Side-chain substitutions in a nanobody against a fimbrial protein

The target was a fimbrial protein from Chitinimonas arctica, possibly a single domain of it.

Target sequence: MPTFGKTCIAQADTWVPLYTAGAGKAPTFNLNMVNCSAGVVTVGFAIGTAGVTNGDRLEFNTPLDPAGQISNVLERTGIQMSAGESIYVRASAANVVDARAYGYED

Starting nanobody, numbered sequentially rather than by an antibody scheme: QLQLVESGGGLVQAGGSMRLSCAASGTISSLLMGWHRQAPGKQRELVAKIYYDETYYDDSVKGRFTISRDNTKNTVYLQMNSLKVEDTAVYYCAAADLRYDGYPYWGQGTQVTVSS

The predicted pose of the binder on its target:
């Protein structure tokens, strides 16, 4: 199952585009986010066509425990999106949250 | 507040070409810019969007339309070639700042009418 996109979120409190569904595609994917820092970090996840507007958010300010603790990971599976939509990810601290989307477009 | 003003619309024969422009009142280099259209009785739909070097086109316009930007002029363009009657719509420019939640900024739109 190929990776659609991966990043370490480089800018705090900013929606970072991870992947855009290709024309004519209806992907199904999983999302994984992990807090690699020593402190609690909040994360967000959204799907939208023109940035993130009301109704696009699937996670917002969800706390992840520090690295090495049980609740340091967010995993969501079986997510569908439409052509032209983008996956956006967000973290409250820069350079400590890794995000990956993976799945199949066809 | 960012203001967007579309221009370049009008009447064109099928098979023809037209370029739309969207002049922004401020810096667009870090913004998600897009063109949307709304035909009578239909919902507004995404046509094309651009974010840095990444572009997306709706399947109905791919190969015929090209989105581009000139960051020094704070202007986004939509080059429309091989126009079809089905492309008749009001075309809107949109901008989103990914540092914020909320609605994109929208222009007031420009009419494109494609005659057979």
């Amino acid at each position: 199952m190929p990776t659609f996109g991966k990043t370490c979120i480089a800018q705090a409190d900013t929606w970072v585009p991870l992947y855009t569904a290709g024309a004519g595609k209806a992907p199904t994917f999983n999302l994984n986010m992990v807090n690699c820092s020593a402190g609690v970090v909040t994360v967000g996840f959204a799907i939208g066509t023109a940035g993130v507007t009301n109704g696009d958010r699937l996670e917002f300010n969800t706390p992840l425990d520090p690295a090495g603790q049980i609740s340091n990971v967010l995993e969501r599976t079986g997510i569908q999106m439409s052509a032209g939509e983008s996956i956006y990810v967000r973290a409250s601290a820069a350079n400590v949250v890794d995000a990956r989307a993976y799945g199949y477009e066809d | 507040q960012l203001q967007l003003v579309e221009s370049g619309g009008g009447l064109v024969q099928a098979g023809g070409s037209m370029r739309l422009s969207c002049a922004a009142s401020g810096t667009i280099s870090s913004l998600l810019m897009g063109w949307h259209r709304q035909a009578p009785g239909k919902q507004r739909e995404l046509v094309a969007k651009i974010y840095y070097d990444e572009t997306y086109y709706d399947d109905s316009v791919k190969g015929r339309f090209t989105i581009s930007r000139d960051n020094t002029k704070n202007t986004v363009y939509l080059q429309m070639n091989s126009l079809k009657v089905e492309d008749t719509a009001v075309y809107y420019c949109a901008a989103a700042d990914l540092r914020y939640d909320g609605y994109p900024y929208w222009g007031q739109g420009t009419q494109v009418t494609v005659s057979s």

All structures and binding effects described here were predicted by computation, and none was measured in a laboratory.

Candidate 1. The starting design served as the first reference. Its CDR3 received Y to W at position 103, where the tyrosine rested against target T53. The candidate ranked far worse. No reliable binding pose emerged, which suggested that the larger indole ring was hard to accommodate beside this target loop.

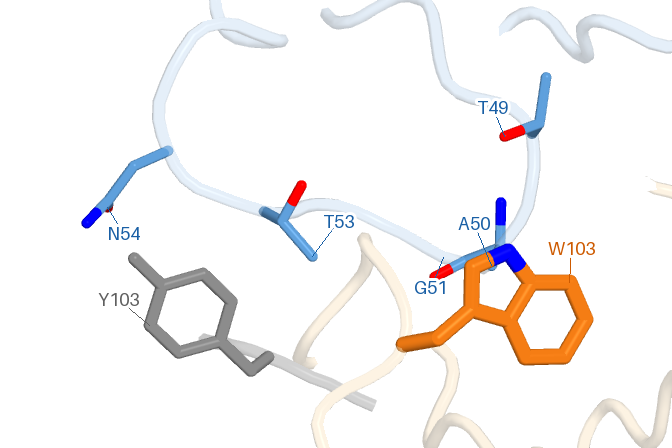
Y to W at position 103 near target T53 and N54, overlaid on the reference pose, with the old side chain gray, the new one orange and target residues blue. In every panel, a dashed line is a polar contact in that particular model; the text follows the consensus of the predictions, so the two can differ.

Candidate 2. Three substitutions came together: Y to V at position 51 in CDR2, and R to H at 99 and G to F at 102 in CDR3. Y51 had lain against target P17, R99 had grazed target Q11, D13 and T14, and G102 had shared a backbone hydrogen bond with target V52. The calculation strongly disfavored the set and gave no dependable complex. Lost ring-on-proline packing or crowding at the glycine could each have been responsible.

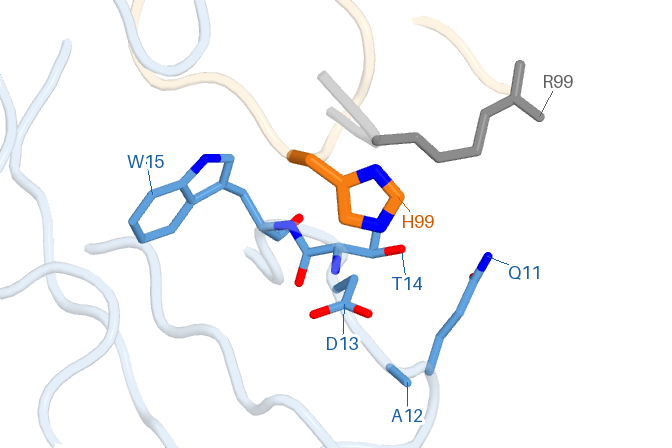
R to H at position 99, overlaid on the reference pose beside target Q11, D13 and T14.

Candidate 3. In CDR1, L to Y at position 32 replaced a leucine in contact with target A50. This scored far below the reference, and the binder could not be placed with confidence. A compact aliphatic group probably suited the alanine's methyl better than a long, hydroxyl-tipped ring.

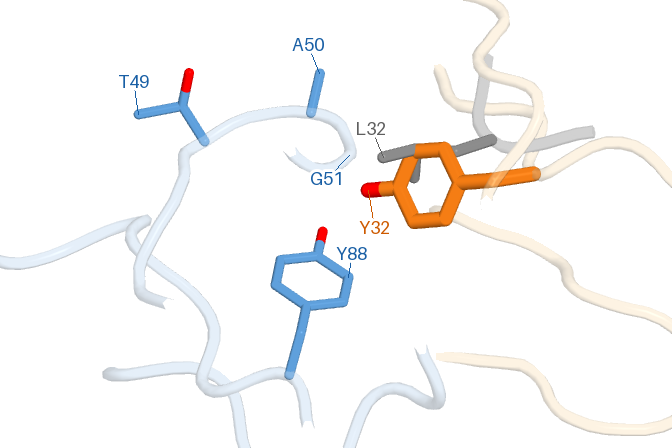
L to Y at position 32, with target T49, A50, G51 and Y88.

Candidate 4. A to G at position 96 removed a CDR3 methyl group that only brushed target A50 and G51. Binding was predicted to weaken greatly, with no trustworthy pose. So faint a contact did not explain the result, although glycine may have loosened the base of CDR3.

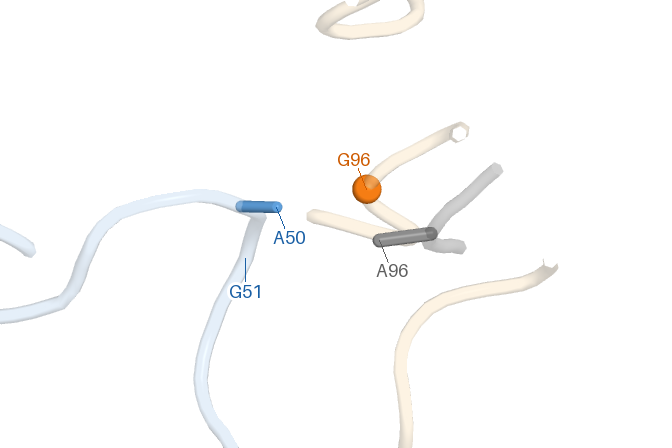
A to G at position 96, with target A50 and G51.

Candidate 5. The substitutions were Y to M at position 56 in CDR2, and L to M at 98 and G to K at 102 in CDR3. Y56 had covered target T20, G22, A23 and G84 and hydrogen-bonded to the G84 backbone. L98 had nestled among target W15, P17 and Y88, and the backbones of L98 and G102 had paired with target W15 and V52, respectively. The candidate ranked worse. It adopted a different pose, in which M56 met target T49, M98 touched target W15 and V52 and made a backbone hydrogen bond to target R90, and K102 had no lasting partner. The new contacts apparently did not make up for the old ones.

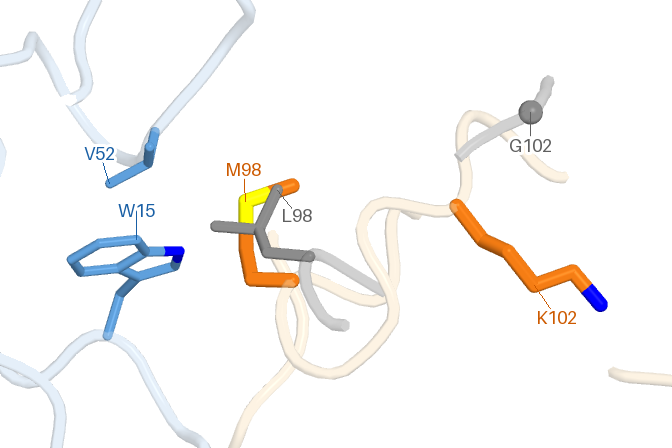
L to M at position 98 and G to K at 102 near target W15 and V52, with the reference binder overlaid on the candidate's pose.

Candidate 6. K to L at position 49 in CDR2 was combined with Y to G at 100 and G to M at 102 in CDR3. K49 had hydrogen-bonded to target S86 and the backbones of target T49 and G84. Y100 had skimmed target W15, and G102 had bonded to target V52. The result scored far below the reference, with its placement unresolved. Leucine's side chain cannot donate hydrogen bonds as lysine's does, a plausible cost that could not be separated from the CDR3 changes.

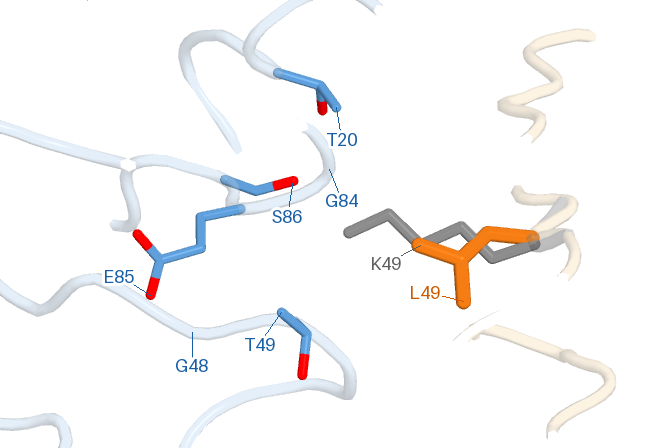
K to L at position 49, overlaid on the reference pose beside target T49, G84 and S86.

Candidate 7. L to F at position 32 put a ring without a hydroxyl in place of the leucine next to target A50. The calculation disfavored it, though less severely than tyrosine, and again found no reliable pose. Since both aromatics fell below leucine, ring size or shape was the likely shared problem.

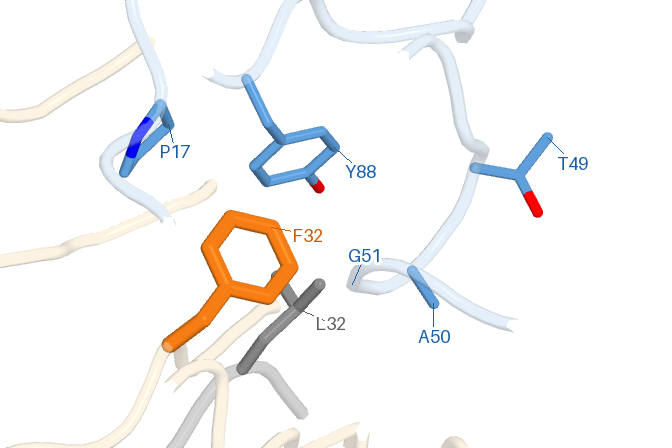
L to F at position 32, with target P17, A50 and Y88.

Candidate 8. This candidate carried Y to M at position 51, D to A at 101 and G to L at 102. D101, in CDR3, had formed salt bridges with target R57 and R90, while Y51 had met target P17 and G102 the target V52 backbone. It ranked far worse and yielded no convincing complex. Removing the carboxylate from between two arginines was probably costly, though its effect was not isolated.

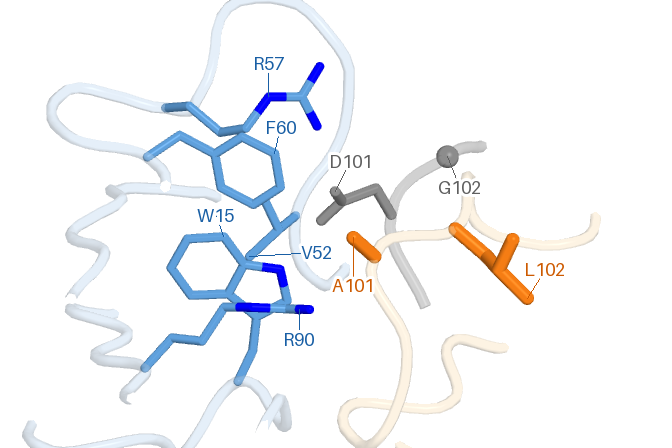
D to A at position 101 and G to L at 102, with target V52, R57 and R90.

Candidate 9. Y to F at position 51, Y to T at 56 and G to D at 102 altered the residues facing target P17, the target patch around A23 and G84, and target V52, respectively. Together they were predicted to weaken binding sharply, and no pose was well supported. Phenylalanine kept a ring for the proline, so the likelier causes were threonine's short reach or a charged side chain replacing glycine.

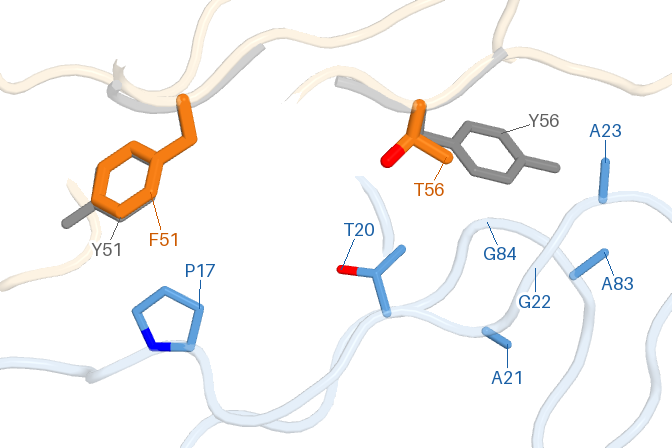
Y to T at position 56 and Y to F at 51, overlaid on the reference pose beside target P17, T20, A23 and G84.

Candidate 10. Y to D at position 57 in CDR2 accompanied L to K at 98 and D to N at 101. Binder Y57 had grazed target A23, L98 had sat among target W15, P17 and Y88, and D101 had paired with target R57 and R90. The candidate scored far below the reference and lacked a credible pose. Placing a charge at a hydrophobic patch and removing one from the salt bridges may both have hurt.

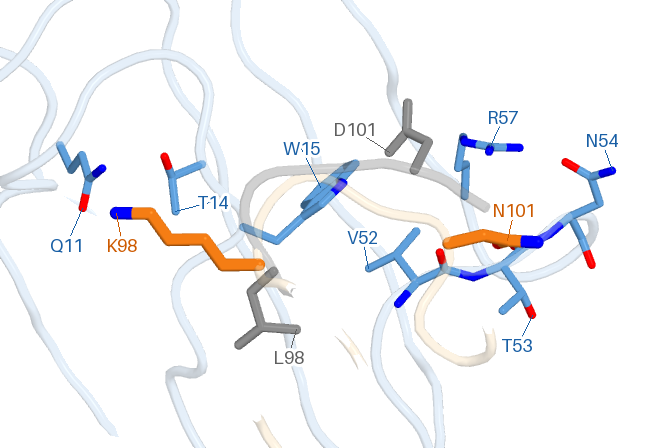
L to K at position 98 and D to N at 101, overlaid on the reference pose beside target W15, V52 and R57.

Candidate 11. The substitutions were S to D at position 30 in CDR1, Y to G at 52 in CDR2 and Y to E at 103 in CDR3. Neither S30 nor Y52 had touched the target consistently, whereas Y103 had rested on target T53. The candidate ranked far better and became the reference, with all three substitutions carried forward. D30 and G52 made no persistent contact, E103 only brushed target T53, and binder P104 lost its packing on that threonine. These contacts did not explain the gain. Added negative charge or reduced bulk may have helped the loops settle, but no single substitution could be credited.

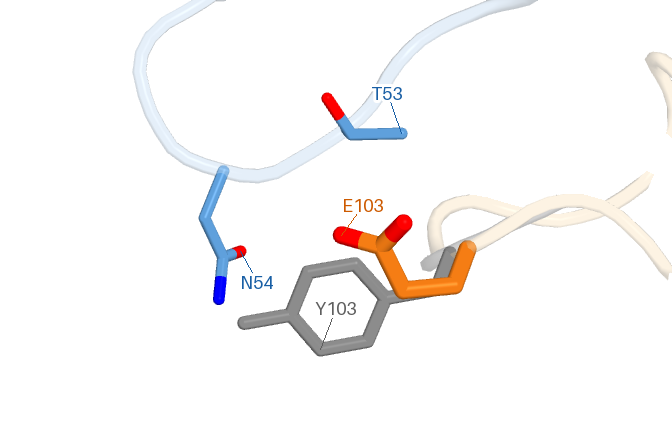
Y to E at position 103, with target T53 and N54.

Candidate 12. Y to I at position 56 came with A to F at 96 and D to F at 101. In the new reference, Y56 lay on its earlier patch and also on target A83, and A96 skimmed target A50 and G51. D101 hydrogen-bonded to target W15 as well as bridging both arginines. The calculation heavily disfavored the candidate and could not place it reliably. Lost polar bonds and two added bulky rings were both reasonable explanations.

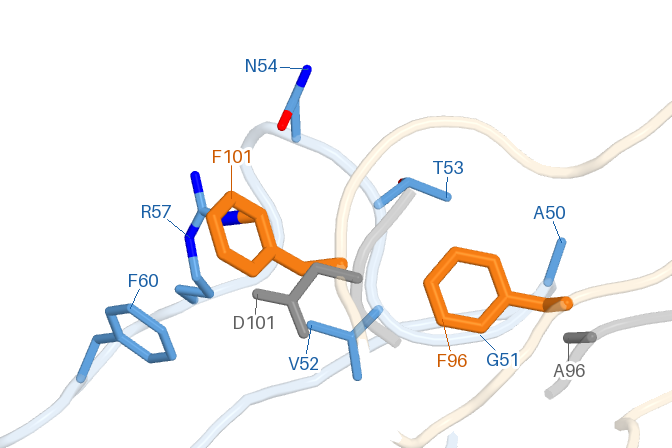
D to F at position 101 and A to F at 96, with target A50, G51, R57 and F60.

Candidate 13. K to N at position 49, Y to I at 57 and D to L at 101 replaced the hydrogen-bond donor to target T49, G84 and S86, a light contact with target A23, and the partner of the target arginines. This ranked far worse. N49 and I57 had no stable contacts, while L101 lay against target V52 and R57. Binder L32 moved from target A50 to Y88, framework L46 left target T49, and Y56 left target G22. Binder D58 gained a hydrogen bond to the target A23 backbone, and P104 reached target A50. The rearranged contacts seemed a poor exchange for the charged ones.

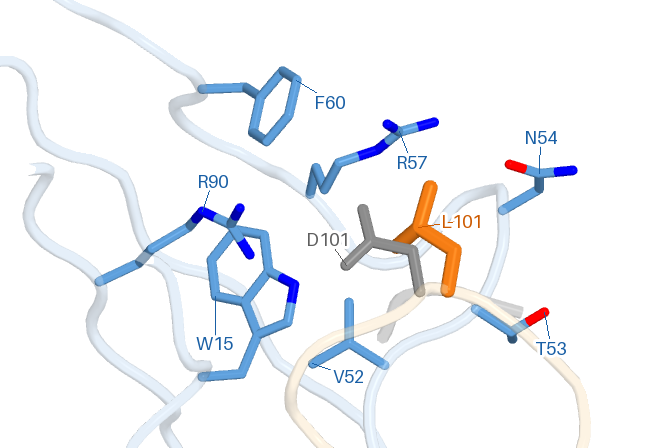
D to L at position 101, with target W15, V52, R57 and R90.

Candidate 14. Here K to T at position 49 joined G to T at 102 and E to L at 103. K49 had bonded to target T49, G84 and S86 and G102 to target V52, while E103 had hardly reached target T53. Predicted binding was much weaker, with no dependable pose. Although polar, threonine was probably too short to stand in for lysine, and the CDR3 changes may have added to the cost.

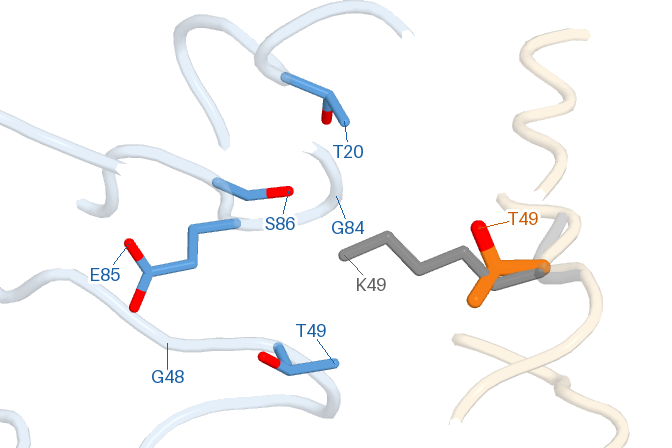
K to T at position 49, overlaid on the reference pose beside target T49, G84 and S86.

Candidate 15. Y to V at position 57 shrank a CDR2 residue in glancing contact with target A23. The candidate scored above the reference and replaced it. V57 still only grazed A23, but two framework residues gained packing, L46 against target G84 and D59 against target G24. The benefit therefore looked indirect, with the smaller, strand-favoring valine perhaps letting this face of the binder sit closer.

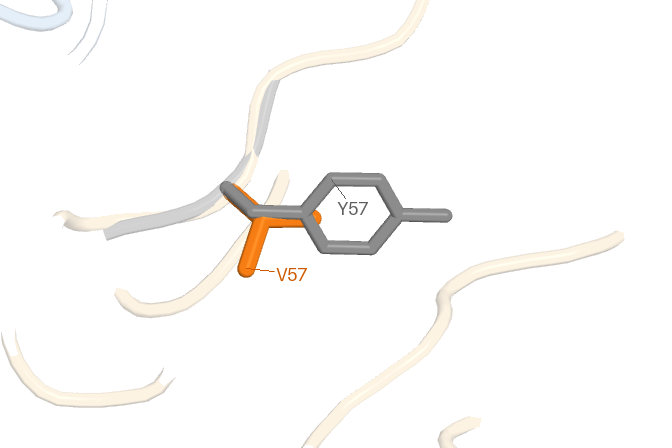
Y to V at position 57, with no target residue near enough to be drawn.

Candidate 16. K to N at position 49, L to F at 98 and D to F at 101 were made together. K49 had bonded to target T49, G84 and S86, L98 had fitted against target W15, P17 and Y88, and D101 had engaged target W15, R57 and R90. The calculation strongly disfavored the combination, leaving the pose uncertain. Extra aromatic surface apparently could not offset the removal of both charged groups.

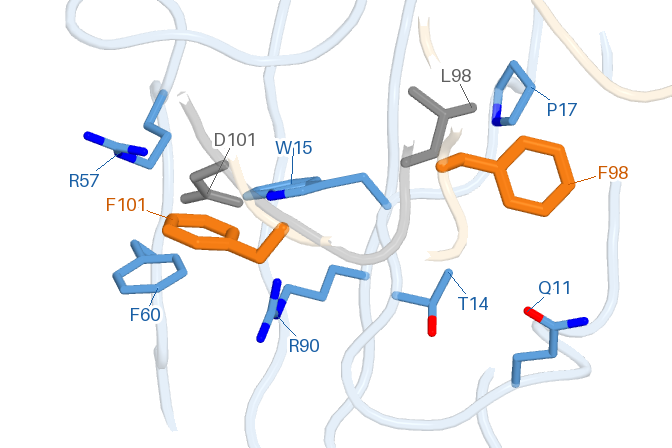
L to F at position 98 and D to F at 101, with target W15, P17, R57 and R90.

Candidate 17. Y to N at position 56 changed only the tyrosine that spanned target T20, G22, A23, A83 and G84 and bonded to the G84 backbone. It ranked far worse, and no reliable complex formed in the model. This isolated the importance of Y56. Small target residues leave backbone exposed for a flat ring to cover, and asparagine probably lacked both the area and the reach.

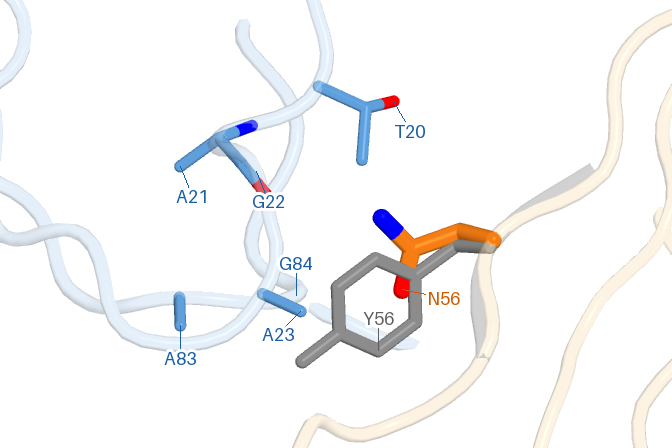
Y to N at position 56, overlaid on the reference pose beside target T20, G22, A23, A83 and G84.

Candidate 18. Y to L at position 56 and D to E at 58, both in CDR2, were combined with R to S at 99. Y56 had covered the same patch, D58 had brushed target A23, and R99 in this reference leaned on target T14. The candidate scored far below the reference, without a well-defined pose. Hydrophobicity alone may have been insufficient at position 56, although the other substitutions confounded that reading.

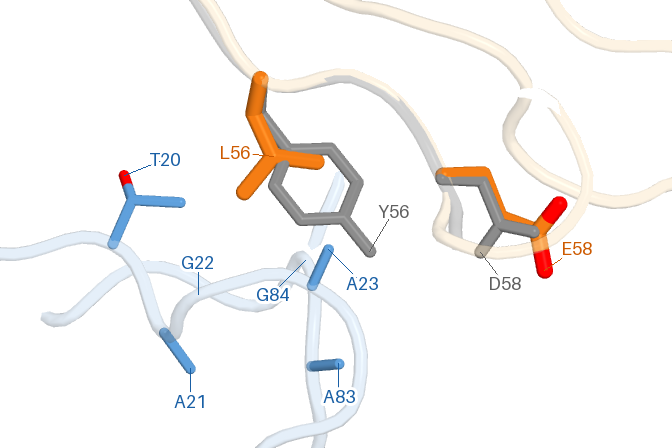
Y to L at position 56 and D to E at 58, overlaid on the reference pose beside target T20, A23 and G84.

Candidate 19. Y to I at position 56, D to Y at 58 and E to Q at 103 replaced the ring bonded to target G84 and two residues lightly touching target A23 and T53, respectively. The set was predicted to weaken binding greatly, and its placement was unreliable. Losing Y56 was again the simplest explanation, since every candidate without it had ranked below its reference.

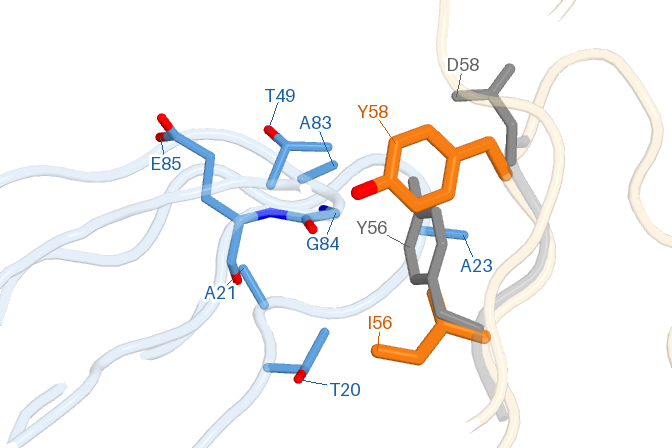
Y to I at position 56 and D to Y at 58, overlaid on the reference pose beside target A23, T49 and G84.

The best design overall was candidate 15, which ranked far better than the start and had a moderately confident predicted interface. It carried S to D at position 30, Y to G at 52, Y to V at 57 and Y to E at 103.

Final sequence: QLQLVESGGGLVQAGGSMRLSCAASGTISDLLMGWHRQAPGKQRELVAKIYGDETYVDDSVKGRFTISRDNTKNTVYLQMNSLKVEDTAVYYCAAADLRYDGEPYWGQGTQVTVSS

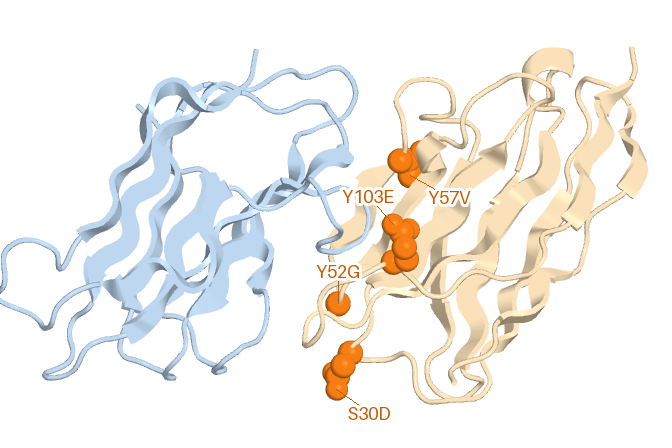
The whole final complex, with the target pale blue, the binder pale orange and side chains that differ from the start as orange spheres.

Against this target, the predictions favored keeping the central contacts and adjusting their surroundings. In CDR2, that meant a long hydrogen-bond donor, K49, for target T49, G84 and S86, a ring, Y51, against target P17, and Y56 across the small residues around target A23 and G84. In CDR3, it meant aliphatic L98 against target W15, P17 and Y88, acidic D101 for target R57 and R90, and G102 pairing its backbone with target V52. L32 against target A50, framework L46 and D59, and R99 completed the surface. Single substitutions supported keeping L32, Y56 and A96, whereas the case for K49, Y51, L98, D101 and G102 rested on modelled contacts and combined changes.

The calculation disfavored the aromatics tried at position 32, glycine at 96, tryptophan at 103, and every candidate that gave up K49, Y56, L98, D101 or G102. Both predicted gains came from candidates that traded peripheral tyrosines for smaller residues while leaving those central positions intact.